The target is the lipoprotein-anchoring transpeptidase ErfK/SrfK from Sphingomonadaceae.

Target sequence: MKMLALALAAGALTLTAPASALTGANTIETPEAKAASAELAQDAYADFVKKFDRTSLKPNQYVWNDKGAKGEPRIVVSLEKQMAFAYRGDTLVGAASVSTAKEGKITPTGIFPVWLKKPMHYSKKYDNAPMPYMQMIDQYGIALHAGHNPGYPASAGCIRLPKDFAKNIYAMTNIGTTVHIGA

Starting minibinder: SEELIEAALERLREELSEKMPPDDAEKAMALIRNLFEQNRDKLKTPEAIQEMLDFFLEAIKDYEPDRQ

Structure prediction before any mutation:
Amino acid sequence: MKMLALALAAGALTLTAPASALTGANTIETPEAKAASAELAQDAYADFVKKFDRTSLKPNQYVWNDKGAKGEPRIVVSLEKQMAFAYRGDTLVGAASVSTAKEGKITPTGIFPVWLKKPMHYSKKYDNAPMPYMQMIDQYGIALHAGHNPGYPASAGCIRLPKDFAKNIYAMTNIGTTVHIGA
Amino acid sequence: SEELIEAALERLREELSEKMPPDDAEKAMALIRNLFEQNRDKLKTPEAIQEMLDFFLEAIKDYEPDRQ
């Protein structure tokens, strides 16, 4: 009894300590963070199907309904579905088709904070290409921004959003807002 | 060198403080410090540290506050 209680307490503490400690402050690309973000991406797609009564969005299309939604903003991206999802707390408020990294490039998976926001950013790497509603999430310049979606993954690693969706999430997010990117 | 990393972080703190409201600057600075820490194994030479500093300085260049 005492040994079982000690083992359960120790196991429970080590196993439960930190998906929530991974939110909000750090870029986290551990296998555990990648798995958590993949699960959140699957849950977000299910929430989208339920709330908006559809299974897909056309390139550059988005849906939005923030009716009375409250809580901290968070963003979930599904690489598999090529979609992004906006939440307040546990309430899905919007979803969009996106274009992420093309073959041979990488959009990272894991948990990422918005650490910089600019209404317009010009990418020095990409011949001063405009990046409206830019939100940078890592140390390599990966960002959420408004950009053209040709209907397939086409970026160098950033997450291209429909313009009005990019504007909506830019208005709701803060420095420190969590972005989950799941395979 | 730890001294060079702390100097880079102080330079970034000064730039962020000039460009952002205090609360945003403090949050952004904390996130940047964590990014330096997570990459400390890659920050062994002055050149590597300067390259990372230059990335952040370029990213925050011409920042306009999102306040109304």

All structures here, and all gains, losses and ties, are computed rather than measured.

## Variant 1

The binder takes L to N at position 31, N to D at 34 and L to V at 35. In the starting design, the first parent, L31 touches target P113 and W115, N34 hydrogen-bonds to target N26, and L35 meets target Q139.

Predicted binding is greatly diminished, and the variant is dropped. No reliable pose emerges, but a polar amide at 31 plausibly suits the proline and tryptophan rings poorly.

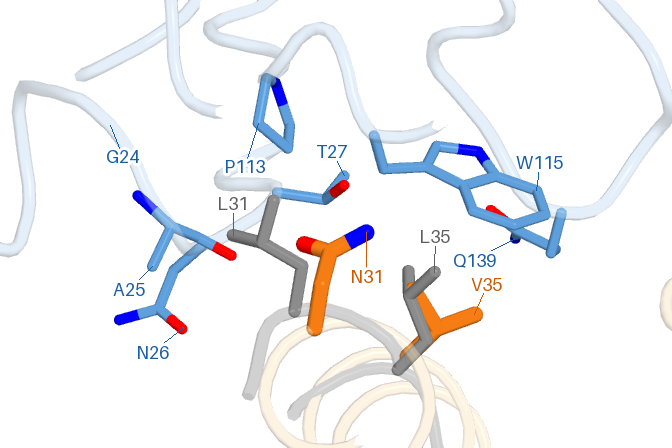
Substitutions L31N and L35V near target P113, W115 and Q139, with old side chains gray, new ones orange and target residues blue. Throughout, dashed lines are the polar contacts of just the one model drawn; the text goes by what most predictions agree on, which may be fewer bonds.

## Variant 2

The substitutions are A to L at position 28, A to Q at 59 and Y to R at 63. A28 grazes target W115 and I175. A59 touches target W115 and M136, its backbone hydrogen-bonding to K118, and Y63 lies against target L116 and K118.

Together they are expected to lower affinity and are discarded. The modelled complex is too uncertain to show why.

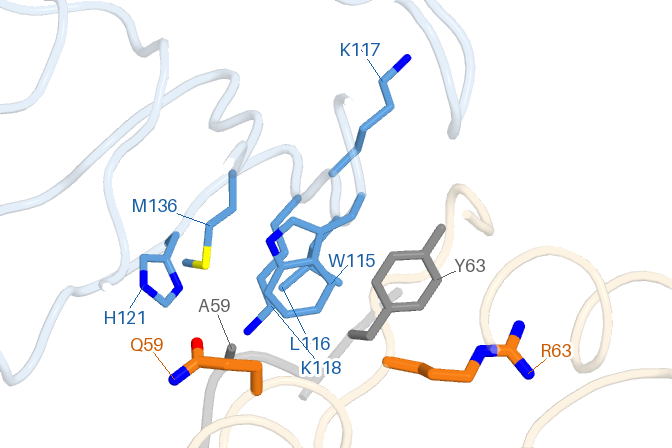
A59Q and Y63R beside target W115, L116, K118 and M136.

## Variant 3

This variant combines D to N at position 24, L to Y at 31 and A to V at 59. On the target, the old residues respectively touch I175, P113 with W115, and W115 with M136 and K118.

The binder is predicted to be looser than the parent, which stays. Crowding around target W115 is possible, though there is no dependable pose to check.

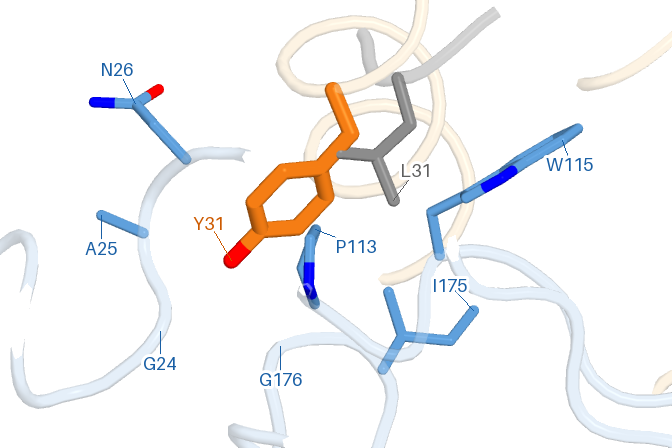
L31Y near target P113, W115 and I175.

## Variant 4

Next come A to W at position 28, L to N at 31 and F to Q at 55. A28 and L31 border target W115, while F55 spans target W115, M136, Q139, Y140 and G141.

Under this variant, the modelled interaction is strongly disfavoured, and nothing is kept. The binder cannot be placed reliably. Losing nonpolar surface at 31 and 55 may contribute, as may bulk at 28.

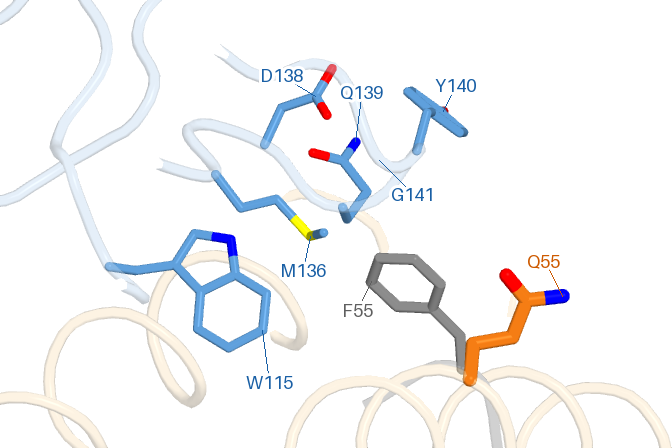
F55Q, laid onto the earlier design's pose, among target W115, M136, Q139 and Y140.

## Variant 5

The sole substitution is A to S at position 28, where alanine only brushes target W115 and I175.

Predicted binding is enhanced, and this becomes the parent. S28 hydrogen-bonds to the backbone of target W115. The gain likely comes from a hydroxyl that reaches a main-chain partner while adding little volume.

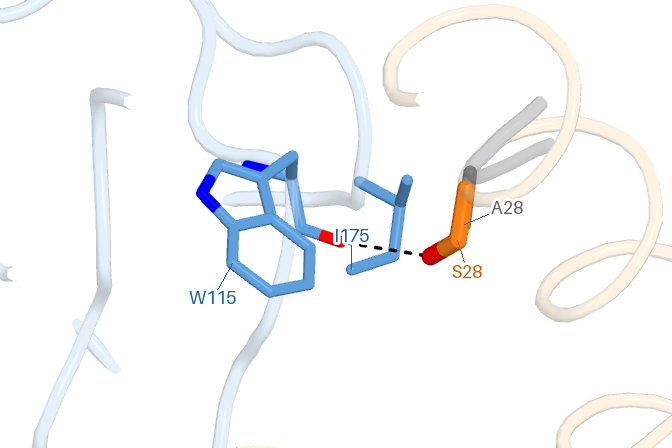
A28S beside target W115 and I175.

## Variant 6

The binder takes L to A at position 31, E to A at 37 and Q to A at 38. L31 touches target A25, P113 and W115, and E37 has no steady partner. Q38 rests on target N26 and T27, hydrogen-bonding to the latter's backbone.

The set is expected to raise affinity and is carried forward. A31 retains target P113 and W115, A37 meets target A25, and A38 meets target I28. Binder L35 trades target Q139 for I28 and D138, while N34 leaves target N26 and A59 leaves target M136. Small, helix-favouring side chains may seat the binder's second helix better, though none can be credited alone.

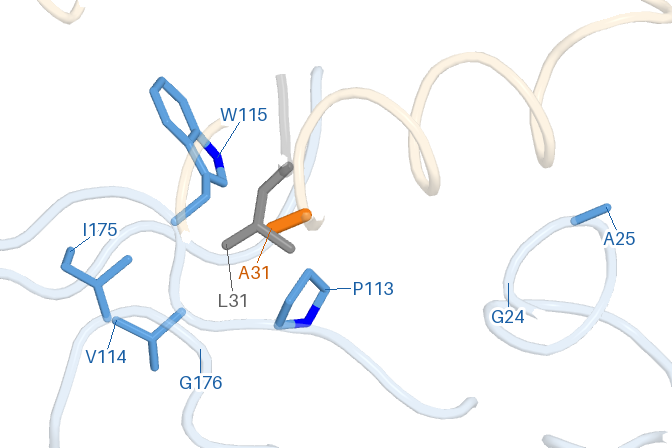
L31A near target A25, P113 and W115.

## Variant 7

The substitutions are E to K at position 51 and A to E at 59. E51 has no lasting target contact. A59 touches target W115 and hydrogen-bonds through its backbone to target K118.

The binder is computed to be tighter than the parent and replaces it. E59 keeps those contacts and reaches target M136, while binder D62 gains a salt bridge to target K118. Added packing and acidity near that lysine may help. K51 remains unengaged, but an indirect contribution is possible.

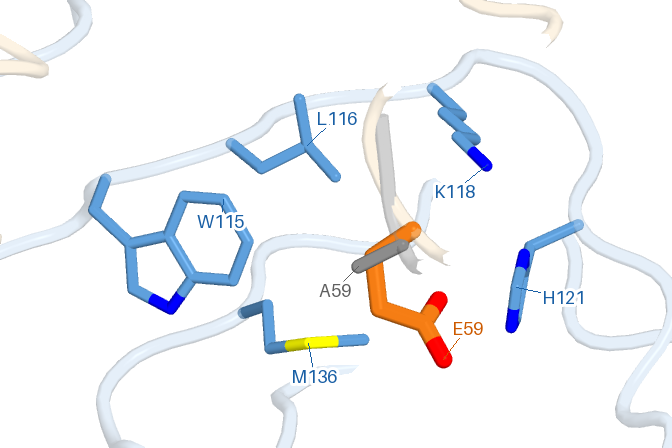
A59E beside target W115, K118 and M136.

## Variant 8

This variant combines D to N at position 24, F to M at 55 and E to P at 59. D24 touches target I175, F55 covers target W115, M136 and Q139 to G141, and E59 meets target W115, M136 and K118.

The predicted interaction is essentially unaffected, so the parent stays. N24 keeps target I175, M55 retains only target Q139 and Y140, and P59 adds target L116. Binder M20 leaves target I175, and E58 loses its salt bridge to target K124. Proline's packing may compensate, but the contacts do not clearly explain the tie.

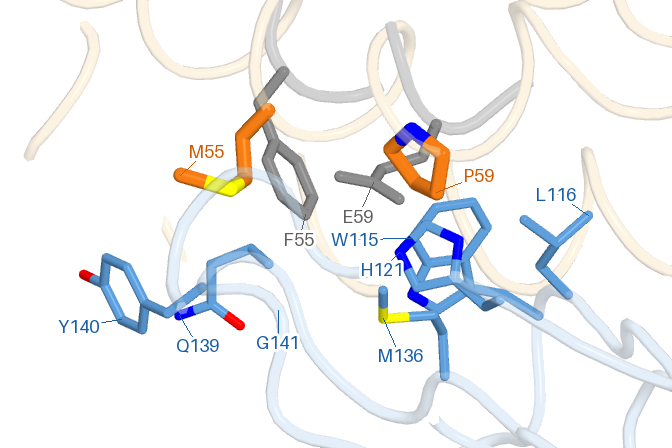
F55M and E59P near target W115, L116, M136 and Y140.

## Variant 9

E to K at position 58 replaces a glutamate that forms a salt bridge with target K124.

Modelled binding is diminished, and E58 is retained. K58 puts a positive charge beside target K124, making repulsion the likely cause. Binder E59 and D62 also lose their bonds to target K118.

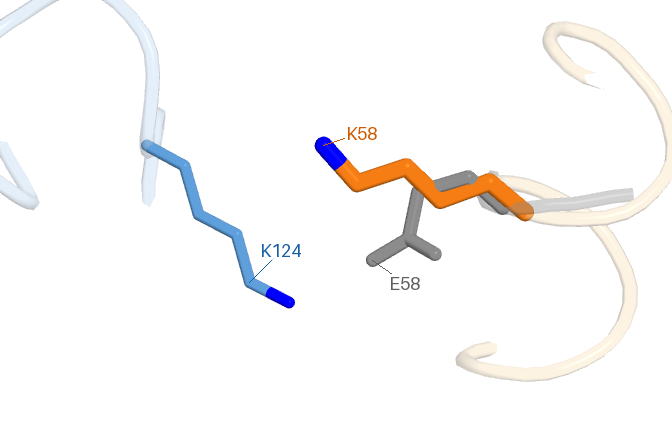
E58K beside target K124.

## Variant 10

The binder takes L to I at position 12, P to R at 21 and K to R at 27. Only K27 steadily touches the target, at I175.

These substitutions are expected to raise affinity, and all enter the parent. R27 still lies against target I175, while I12 and R21 have no steady partners. The contacts leave the gain unexplained.

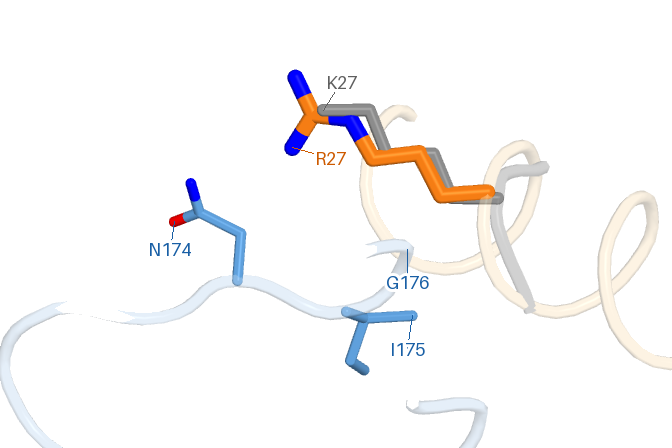
K27R near target N174, I175 and G176.

## Variant 11

The substitutions are D to M at position 24 and E to F at 59. D24 rests on target I175, and E59 meets target W115, M136 and K118.

The binder is predicted to be looser than the parent and is set aside. M24 scarcely reaches target I175. F59 touches target W115, H121 and M136 but lacks the backbone bond to K118, and binder E58 loses its salt bridge. The added nonpolar surface apparently fails to repay these losses.

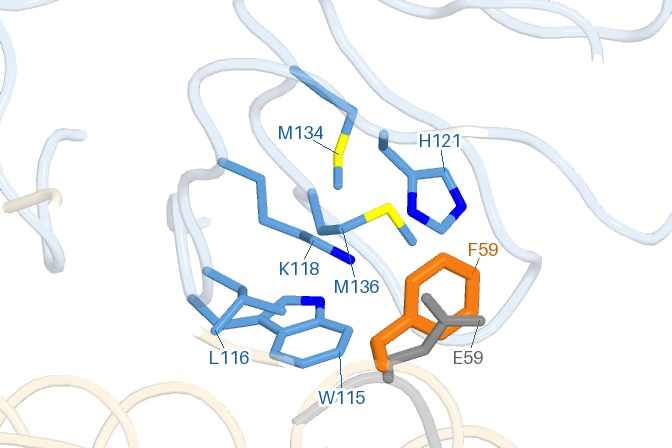
E59F among target W115, K118, H121 and M136.

## Variant 12

Next come A to V at position 37, M to L at 52 and F to W at 56. A37 touches target A25, M52 target Q139, and F56 target W115 and Q139.

Under this variant, the computed interaction is disfavoured, and the parent stands. V37 and W56 keep their partners, and binder N39 gains a hydrogen bond to target Y140. However, L52 only grazes target Q139 and E59 leaves target W115, suggesting poorer packing along the third helix.

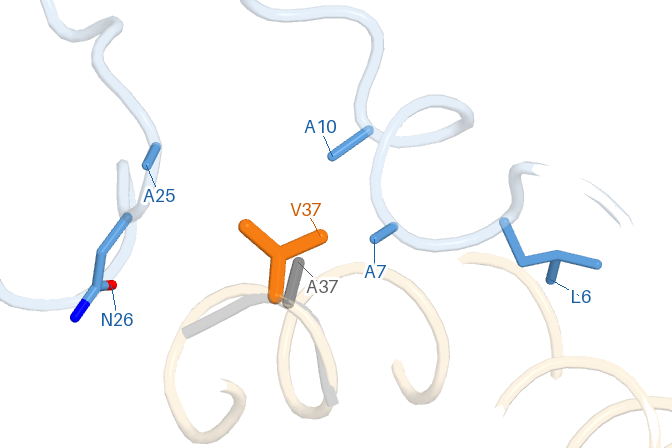
A37V near target A25 and N26, with the old binder laid onto the new pose.

## Variant 13

This variant combines R to M at position 27, S to Q at 28 and I to T at 60. R27 touches target I175, S28 bonds to the backbone of target W115, and I60 rests against that tryptophan.

Predicted binding is sharply diminished, and the variant is dropped. Q28 keeps the hydrogen bond and touches target I175, but M27 and T60 hardly reach their partners. Binder M20 and D24 leave target I175, and D62 loses its salt bridge. The hydrogen bond seems insufficient without the surrounding fit.

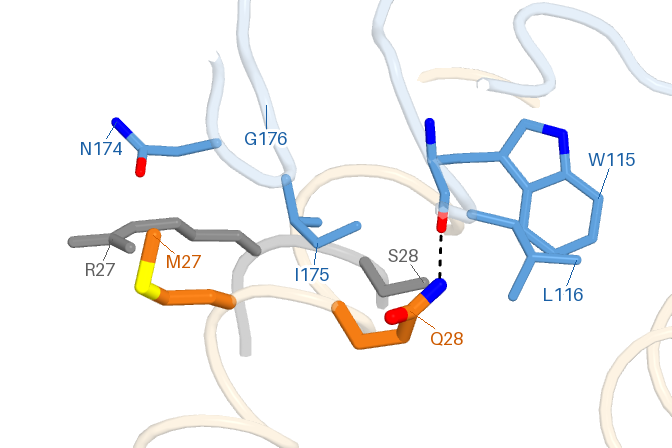
S28Q and R27M beside target W115 and I175.

## Variant 14

The binder takes A to P at position 38 and F to A at 55. A38 touches target I28, and F55 spans target W115, M136 and Q139 to G141.

The pair is expected to lower affinity and is discarded. P38 meets target N26, A55 has no steady contact, and binder N39 switches its hydrogen bond from target Q139 to Y140. Binder K61 also nears the like-charged target K124. Both the missing ring and a proline within a helix are plausible costs.

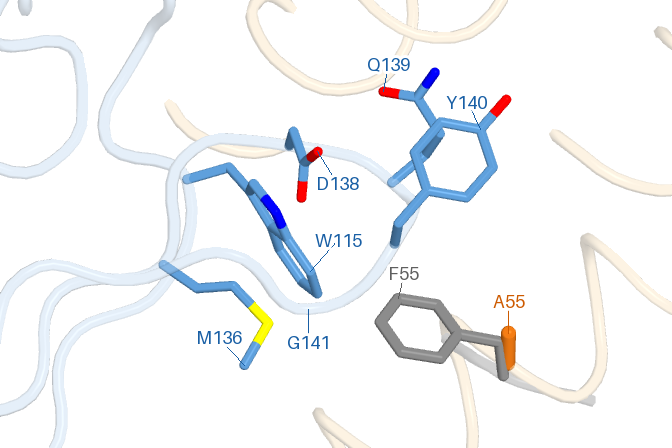
F55A near target W115, M136, Q139 and Y140.

## Variant 15

The substitutions are L to T at position 35, N to L at 39 and F to D at 55. L35 touches target I28, P113, W115 and D138, N39 hydrogen-bonds to target Q139, and F55 covers the neighbouring patch.

The binder is modelled as far looser than the parent, which stays. The pose shifts: T35 keeps only target I28, D55 only target Q139, and L39 just skims that glutamine. Binder A31 leaves target W115, and E58 and E59 lose their bonds to the target lysines. Polar groups at packing sites and the missing amide probably share the blame.

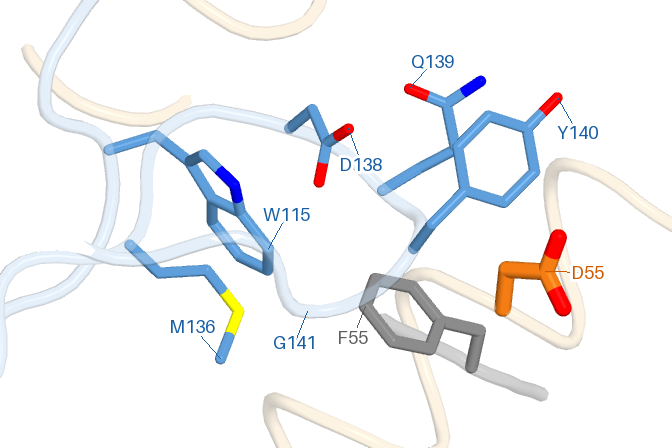
F55D among target W115, M136, D138 and Q139.

## Variant 16

This variant pairs K to M at position 42 with F to W at 56. K42 brushes target Y140, and F56 touches target W115 and Q139.

The predicted interaction is disfavoured, and neither substitution is kept. Both positions retain their partners and binder N39 gains a hydrogen bond to target Y140, so the contacts do not explain the loss. W56 also appears in variant 12, making it suspect, though it is not isolated.

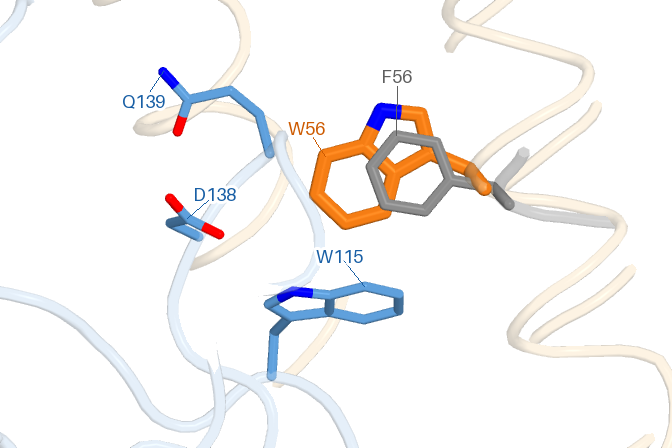
F56W beside target W115, D138 and Q139.

## Variant 17

S to F at position 28 replaces the serine bonded to the backbone of target W115.

Computed binding is diminished, and S28 stays. F28 touches target W115, L116 and I175, but the hydrogen bond disappears and binder M20 and D24 leave target I175. The ring likely pushes its neighbours away.

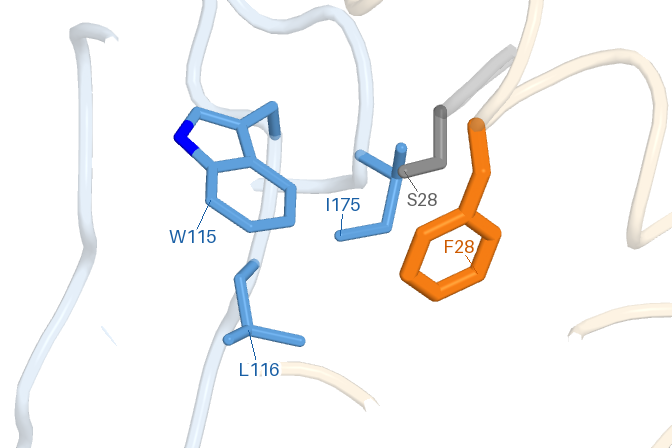
S28F beside target W115, L116 and I175.

## Final design

The best design is variant 10, predicted to bind far better than the start. It carries L12I, P21R, K27R, A28S, L31A, E37A, Q38A, E51K and A59E.

Final sequence: SEELIEAALERIREELSEKMRPDDAERSMAAIRNLFAANRDKLKTPEAIQKMLDFFLEEIKDYEPDRQ

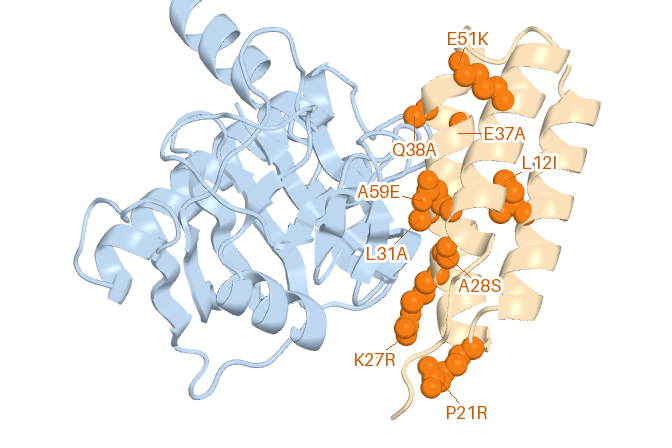
The final complex, with the target pale blue, the binder pale orange and side chains that differ from the start as orange spheres.

The predictions favour a largely nonpolar surround for target W115, supplied by binder A31, I32, L35, F55, F56 and I60. The clearest single gain is serine at 28, small and able to bond to the target backbone. Alanines at 31, 37 and 38 are favoured as a group. Around this centre, binder M20, D24 and R27 cover target I175, N39 and M52 engage target Q139, and E59 reaches target M136. Acidic E58 and D62 pair with target K124 and K118.

The predictions argue against bulk at 28 and positive charge at 58. With less certainty, because the substitutions come in combinations, they also disfavour asparagine or tyrosine at 31, tryptophan at 56, and tiny or polar residues at 55, where methionine appears tolerable.